Editing a minibinder against mycothiol acetyltransferase

The starting design is a helical minibinder of 78 residues, set against a bacterial mycothiol acetyltransferase. All structures and effects on binding described here come from computation, not experiment.

Target sequence: MINENLAYLSVLPLEDLKIERSSFSCSVEPLEKYFHKYVSQDVKKGLAKCFVLINEQQSRIVGYYTLSALSIPITDIPQERISKGVPYPNIPAVLIGRLAIDTNFQKQGYGKFLIADAIHKIKNATVAATILVVEAKNDDASSFYERLGFIEFKEFGGTHRKLFYPLTKLIK

Starting binder: MEEIKKLIKNADKLSDLEIVVAFYDFLKSEGILNNDREKLREIFKQLMEILGPGQEEIAERLKKIYKEVMKFYYGDKE

Predicted complex (target, then binder):
């Protein structure tokens, strides 16, 4: 039954994707090559989960992101952002290791919705996470995440390419 | 529904990401985001109705997010 109220877009785990991955192009070769050639291995080995945003009417891959668990030393977080009374040297986190949007869909806000989808999944997971971590590949990506409220890590090797977002701000 | 209404009414203290996440999470949890365009419109209308004088900026932010969701998920041109 065709229902005009059904959305064009769906998020699927990689394992359910029917569209040829070779059709995806994001103009950032490492992210593109990973999606084409390596992501399935990582998923099978439990190194990452991968979720794919598709346009069902066009049979197009819009974008993808990966999730994995990590532990973050509390000393890497800016002191003013540390919750008072946390007695642990490390805190649980989730990493978006990779996030990419197809060139035909870029600069239309889809990245923000992929982040929202990731946060929804983390909120409903059976494993706790205090912060969401992202890696910015360049200054444009850093600016994108900073505008969304992500915060640079303190003293992380002098690099400005990792940022985090406190998930407790979003879970009320 | 009451939780998101309370959050939107106080949106001047919230980042755009916080609003997007709350809206997305509510719609996804209720099974509306992908499956019921008309219910999504009704929810948006209800959220706009709770905003009063002096909250025009919040209303424009919510309207922009709503239009993005409708365009992206339903191809709606309004």
């Amino acid at each position: 039954m065709i229902n005009e109220n059904l959305a064009y877009l769906s998020v699927l785990p990689l394992e359910d994707l029917k569209i040829e991955r070779s059709s995806f192009s994001c103009s950032v070769e490492p992210l593109e090559k990973y999606f084409h050639k390596y992501v399935s291995q990582d998923v099978k080995k439990g190194l990452a989960k991968c979720f794919v945003l598709i346009n069902e009417q066009q049979s197009r891959i819009v974008g993808y992101y990966t999730l994995s668990a990590l532990s973050i030393p509390i000393t890497d977080i800016p002191q003013e952002r540390i919750s008072k009374g946390v007695p642990y040297p490390n805190i649980p986190a989730v990493l978006i290791g990779r996030l990419a949007i197809d060139t035909n869909f870029q600069k239309q806000g889809y990245g923000k919705f992929l982040i929202a989808d990731a946060i929804h999944k983390i909120k409903n997971a059976t494993v706790a996470a205090t912060i969401l971590v992202v890696e910015a590949k360049n200054d444009d990506a850093s600016s994108f995440y900073e505008r969304l409220g992500f915060i640079e890590f303190k003293e992380f090797g002098g690099t400005h390419r990792k940022l985090f977002y406190p998930l407790t701000k979003l879970i009320k | 529904m009451e939780e998101i209404k309370k959050l939107i009414k106080n949106a001047d203290k919230l980042s755009d990401l916080e609003i997007v996440v709350a809206f997305y999470d509510f719609l996804k949890s209720e099974g509306i985001l992908n499956n019921d365009r008309e219910k999504l419109r009704e929810i948006f209308k209800q959220l706009m109705e709770i905003l009063g004088p002096g909250q025009e900026e919040i209303a424009e932010r919510l309207k922009k997010i709503y239009k993005e969701v409708m365009k992206f998920y339903y191809g709606d041109k309004e």

On binder helix 2, L17, V20 and V21 meet a largely nonpolar target surface that includes F113, I119, L148 and Y165, while binder Y24, D25 and K28 gather around target H120. Helix 4 rests on target F113 through E68, V69 and F72. Binder N34, R37, Y73 and Y74 engage the target's N-terminal segment, N5 to L9. Each step edits the current lead, initially this design, and only an improvement is carried forward.

Step 1. Determine whether predicted binding rises after D36L.

Result: No, it falls. In the binder's loop, D36 only grazes target N5. With leucine, the complex cannot be modelled reliably, so contacts offer no explanation, though a greasy side chain may suit this loop poorly.

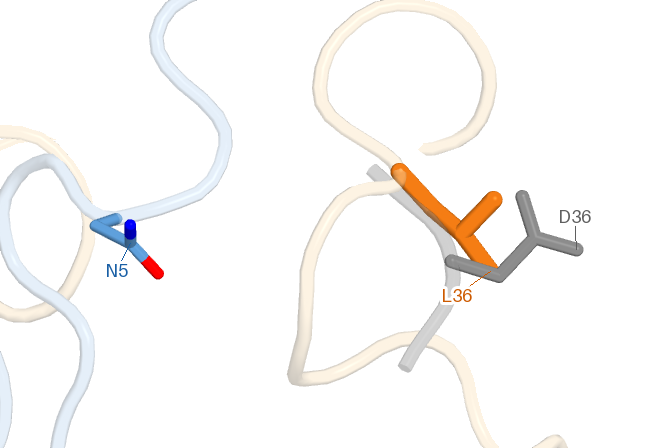
D36L beside target N5, with the old side chain gray, the new one orange and target residues blue. Each close-up shows one of several predicted models, with close polar atoms joined by dashes; a bond that most other predictions lack is treated as absent in the text.

Step 2. Does L17F make the modelled association less stable?

Result: No, it becomes more stable, and this variant becomes the current lead. Leucine on helix 2 contacts target L148 and Y165; phenylalanine lies against target K112, I115, I119 and L148. The larger ring probably fills this hydrophobic patch more completely.

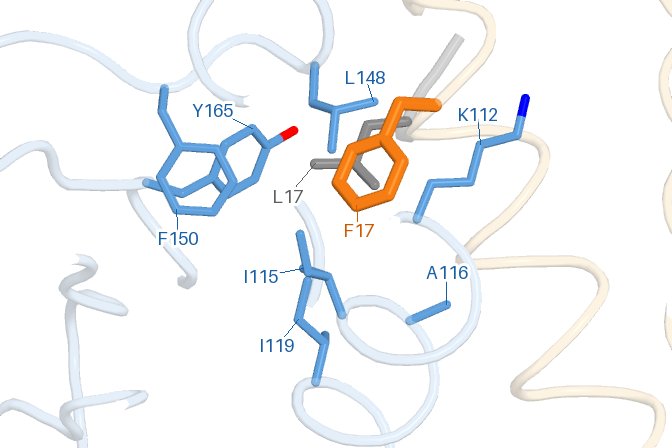
L17F among target K112, I115, I119, L148 and Y165.

Step 3. Suppose you need a binder at least as good as the current lead. Is the K28Q variant predicted to clear that bar?

Result: Yes, and by a wide margin, so Q28 joins F17 in the lead. Both lysine and glutamine at this helix 2 position lean on target H120, so that contact alone does not explain the gain. Removing a positive charge beside the histidine may help. Farther away, binder N34 and D36 gain hydrogen bonds to the backbone of target L9 and N5, respectively.

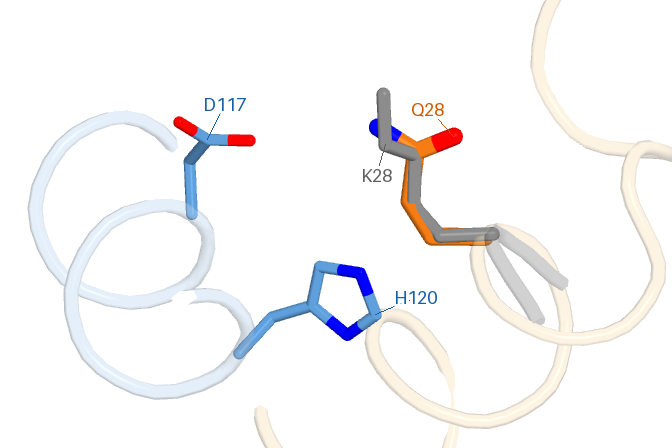
K28Q near target D117 and H120.

Step 4. What does M48L do to expected affinity for the target?

Result: It lowers it. Neither residue makes lasting contact with the target from this helix 3 site, yet binder N34 and D36 lose their hydrogen bonds to the target. The branched leucine may alter the binder's own packing and shift the loop.

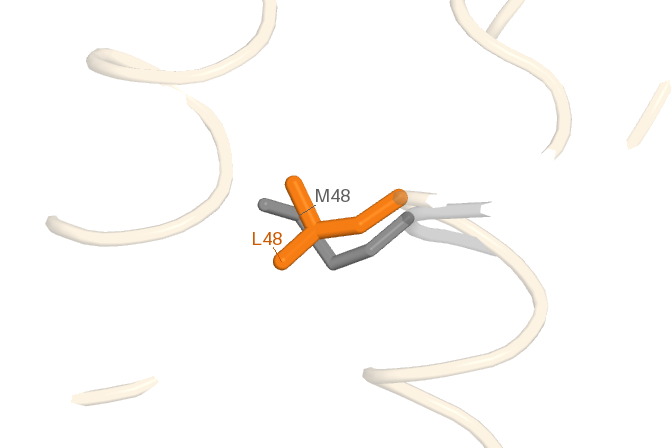
M48L, with no target residue close enough to be drawn.

Step 5. Gain, loss or no change in predicted binding from N34S?

Result: Loss. The loop asparagine hydrogen-bonds to the backbone of target A7 and L9, whereas serine merely brushes A7. Binder D36 and R37 also lose their backbone bonds to target N5. Serine may be too short to secure the loop.

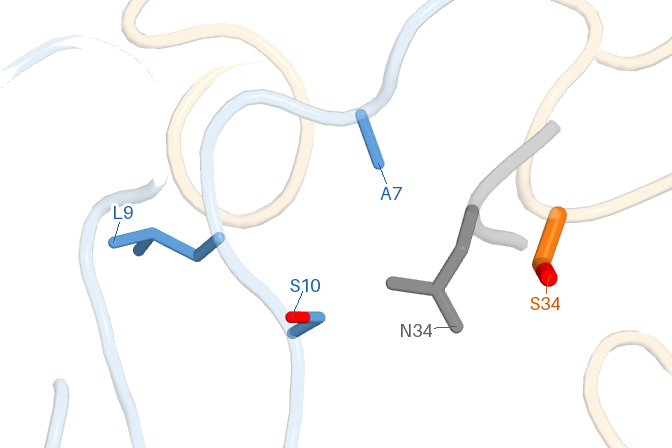
N34S beside target A7, L9 and S10.

Step 6. Weaker or stronger in the model: the binder with F17L?

Result: Much weaker. In the current lead, the ring spans target K112, I115, A116, I119, L148 and Y165. Restoring leucine keeps only I115 and Y165, supporting the inference that this patch rewards broad nonpolar coverage.

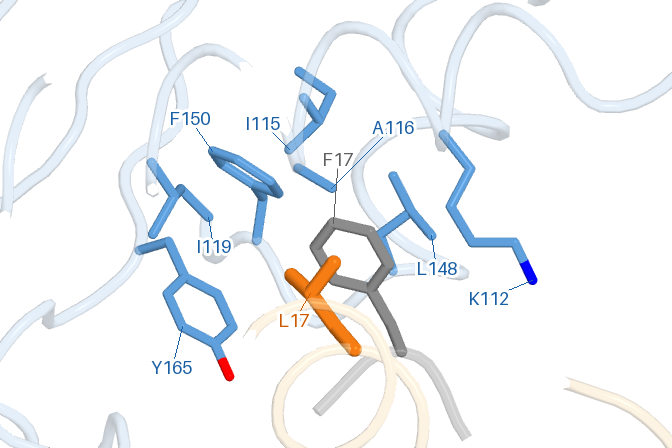
F17L among target K112, I115, A116, I119, L148 and Y165.

Step 7. Determine whether computed binding rises after D25Q.

Result: No, it falls sharply. Aspartate on helix 2 hydrogen-bonds to target H120 and N124. Glutamine rests against H120 without either bond, and the binder's loop loses hydrogen bonds too. The short carboxylate seems to supply a geometry or charge that the longer, neutral amide lacks.

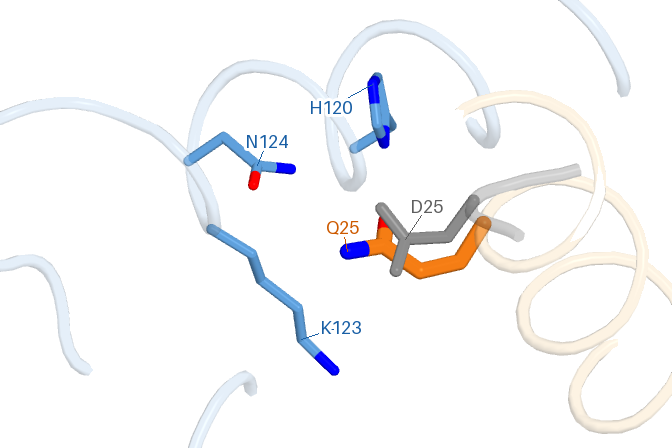
D25Q near target H120, K123 and N124.

Step 8. Does D36S make the predicted association less stable?

Result: Yes, it becomes less stable. Serine still touches target N5, but the backbone hydrogen bond there disappears, as do the bonds from binder N34. Since serine has the same backbone atoms, aspartate probably helps indirectly by shaping the loop, which would also fit the leucine result.

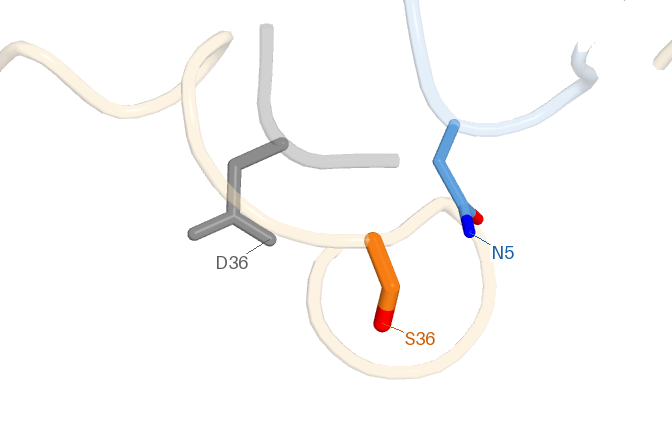
D36S beside target N5, with the old binder laid onto the new pose.

Step 9. Is the N34Q variant expected to bind at least as well as the current lead?

Result: No, it falls short. Glutamine keeps the amide but only skims target L6, A7, L9 and S10, without asparagine's hydrogen bonds. Taken with serine, this suggests that the loop needs an amide at a particular reach.

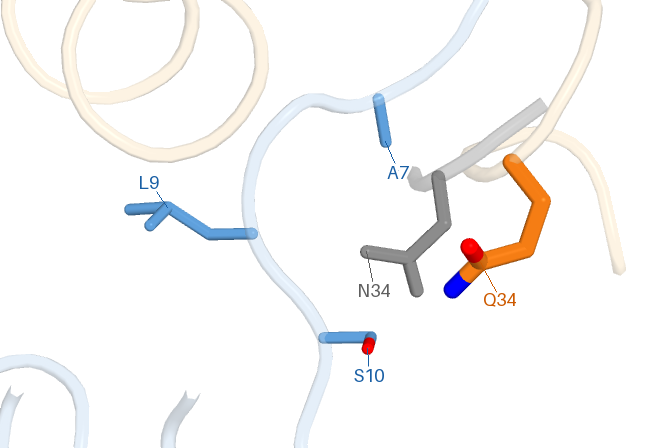
N34Q beside target A7, L9 and S10.

Step 10. What does V69Y do to predicted affinity?

Result: It lowers it. Valine on helix 4 sits against target F113, while tyrosine finds no consistent partner on the target. The ring may be too bulky for the space valine occupies.

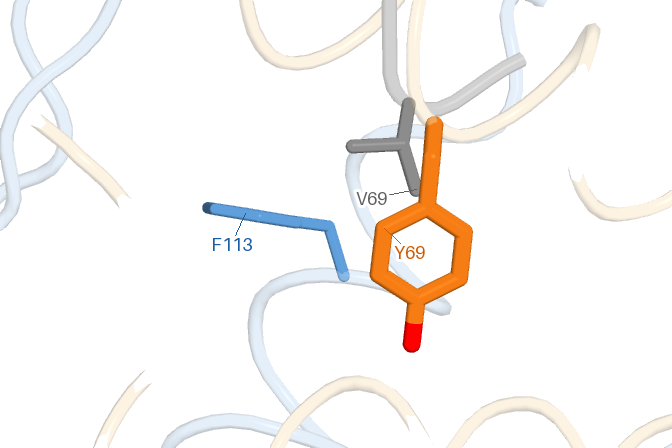
V69Y near target F113.

Step 11. Gain, loss or no change in computed binding from Y73F?

Result: Loss. This helix 4 residue keeps its backbone bond to target Y8 and its contact with L9, but trades target A7 for F113. Binder R37 loses its backbone bond to target N5. The hydroxyl may help position the ring, although it shows no bond of its own to the target.

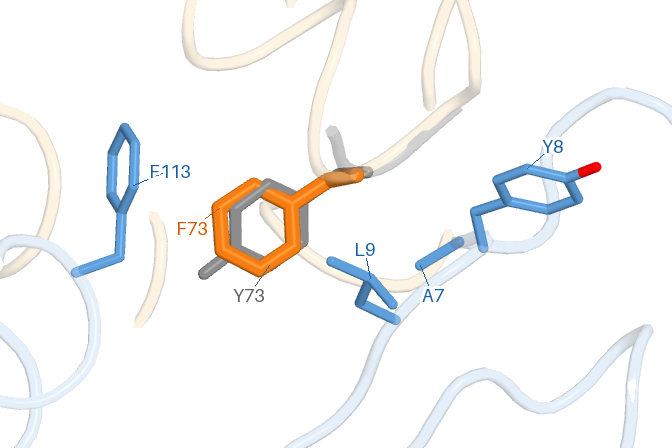
Y73F among target A7, Y8, L9 and F113.

Step 12. Is predicted binding weaker or stronger with S29F?

Result: Far weaker. Serine on helix 2 lies at the fringe of target H120 and N124, and phenylalanine scarcely reaches H120. Binder N34, D36 and R37 each lose a hydrogen bond to the target, so the ring may disturb the neighboring loop.

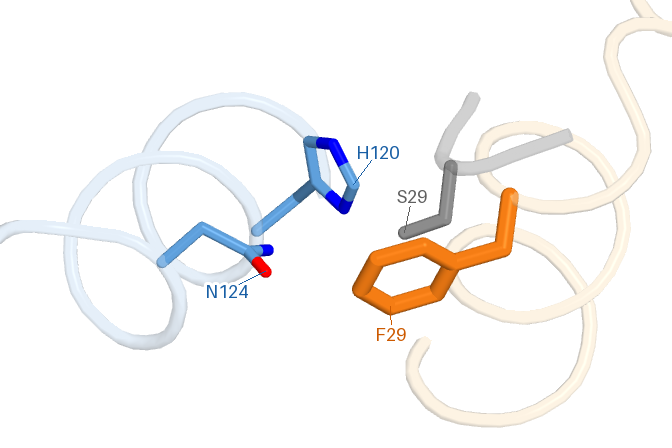
S29F near target H120 and N124.

Step 13. Determine whether modelled binding rises after F72D.

Result: No, it drops steeply. Phenylalanine on helix 4 covers target Q108, G109, Y110 and F113. The aspartate variant has no dependable placement, so its contacts are unknown, but swapping a broad ring for a small charged group plausibly removes an anchor.

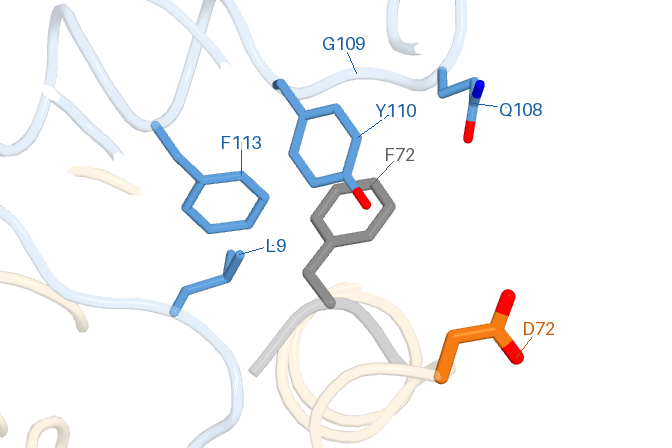
F72D near target Q108, G109, Y110 and F113, with the variant laid onto the earlier design's pose.

Step 14. Does S29N make the computed association less stable?

Result: Yes, stability declines. Like serine, asparagine makes only glancing contact with target H120 and N124, leaving no clear local explanation. Elsewhere, binder F72 slips off target Q108 and G109, and binder Y73 off target L9. Both replacements tried here are larger than serine, so size may matter.

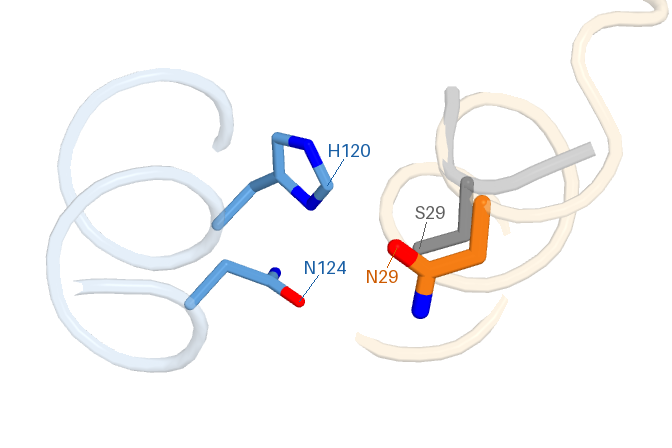
S29N near target H120 and N124.

Step 15. The bar is again the current lead. Does predicted binding with F17K clear it?

Result: No, it falls far short, and the variant cannot be placed on the target with confidence. Lysine would bring a charge to the nonpolar patch that the ring covers, where shedding its surrounding water would probably be costly.

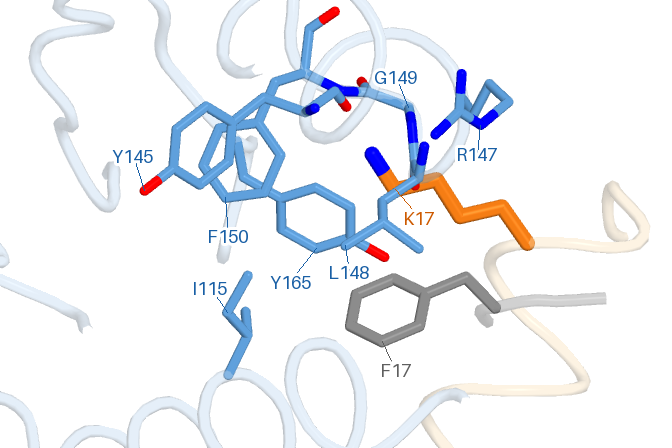
F17K near target I115, L148, F150 and Y165, with the variant laid onto the earlier design's pose.

Step 16. What does F17Y do to modelled affinity?

Result: It lowers it. Tyrosine still contacts target K112, L148 and Y165 and adds hydrogen bonds to the backbone of target K112 and A116, but gives up packing against I115, A116 and I119. The new bonds apparently do not repay the lost nonpolar contact and the cost of burying a hydroxyl.

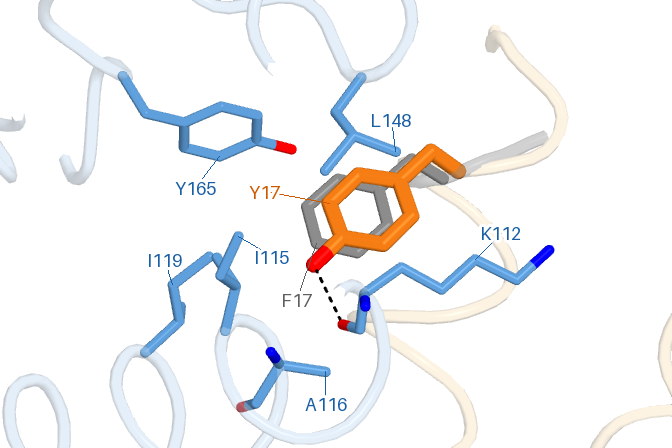
F17Y among target K112, I115, A116, I119, L148 and Y165.

The best design overall is L17F+K28Q, predicted to bind far better than the start, with a confidently modelled interface.

Final binder: MEEIKKLIKNADKLSDFEIVVAFYDFLQSEGILNNDREKLREIFKQLMEILGPGQEEIAERLKKIYKEVMKFYYGDKE

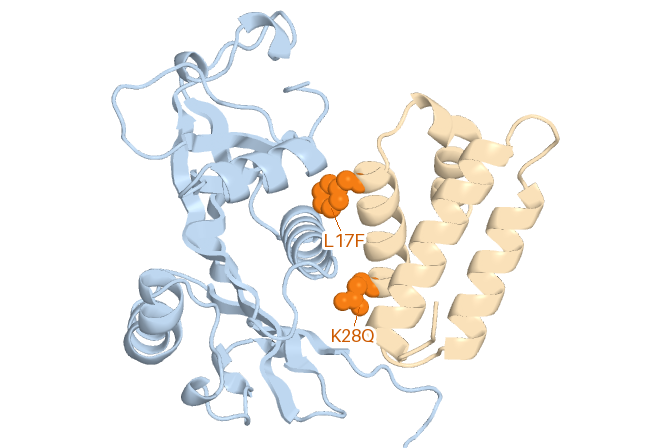
The final complex, with the target pale blue, the binder pale orange and the L17F+K28Q side chains as orange spheres.

Against this target, the predictions favor phenylalanine at binder position 17, on the patch around target I115, I119 and L148, and at binder position 72, by target Y110 and F113, with a compact valine at 69. Around target H120, they favor a hydrogen-bonding aspartate at binder position 25, glutamine over lysine at 28 and a small serine at 29. Along the target's N-terminal segment, they prefer binder N34, D36 and Y73, even over close chemical relatives.

The predictions argue against the charged replacements tried at either aromatic anchor, a smaller or hydroxyl-bearing side chain at 17, and extra bulk at 29 or 69. They also favor keeping binder M48 and the loop's hydrogen bonds to the target backbone, which are often lost in variants predicted to be weaker, even when the edit lies elsewhere.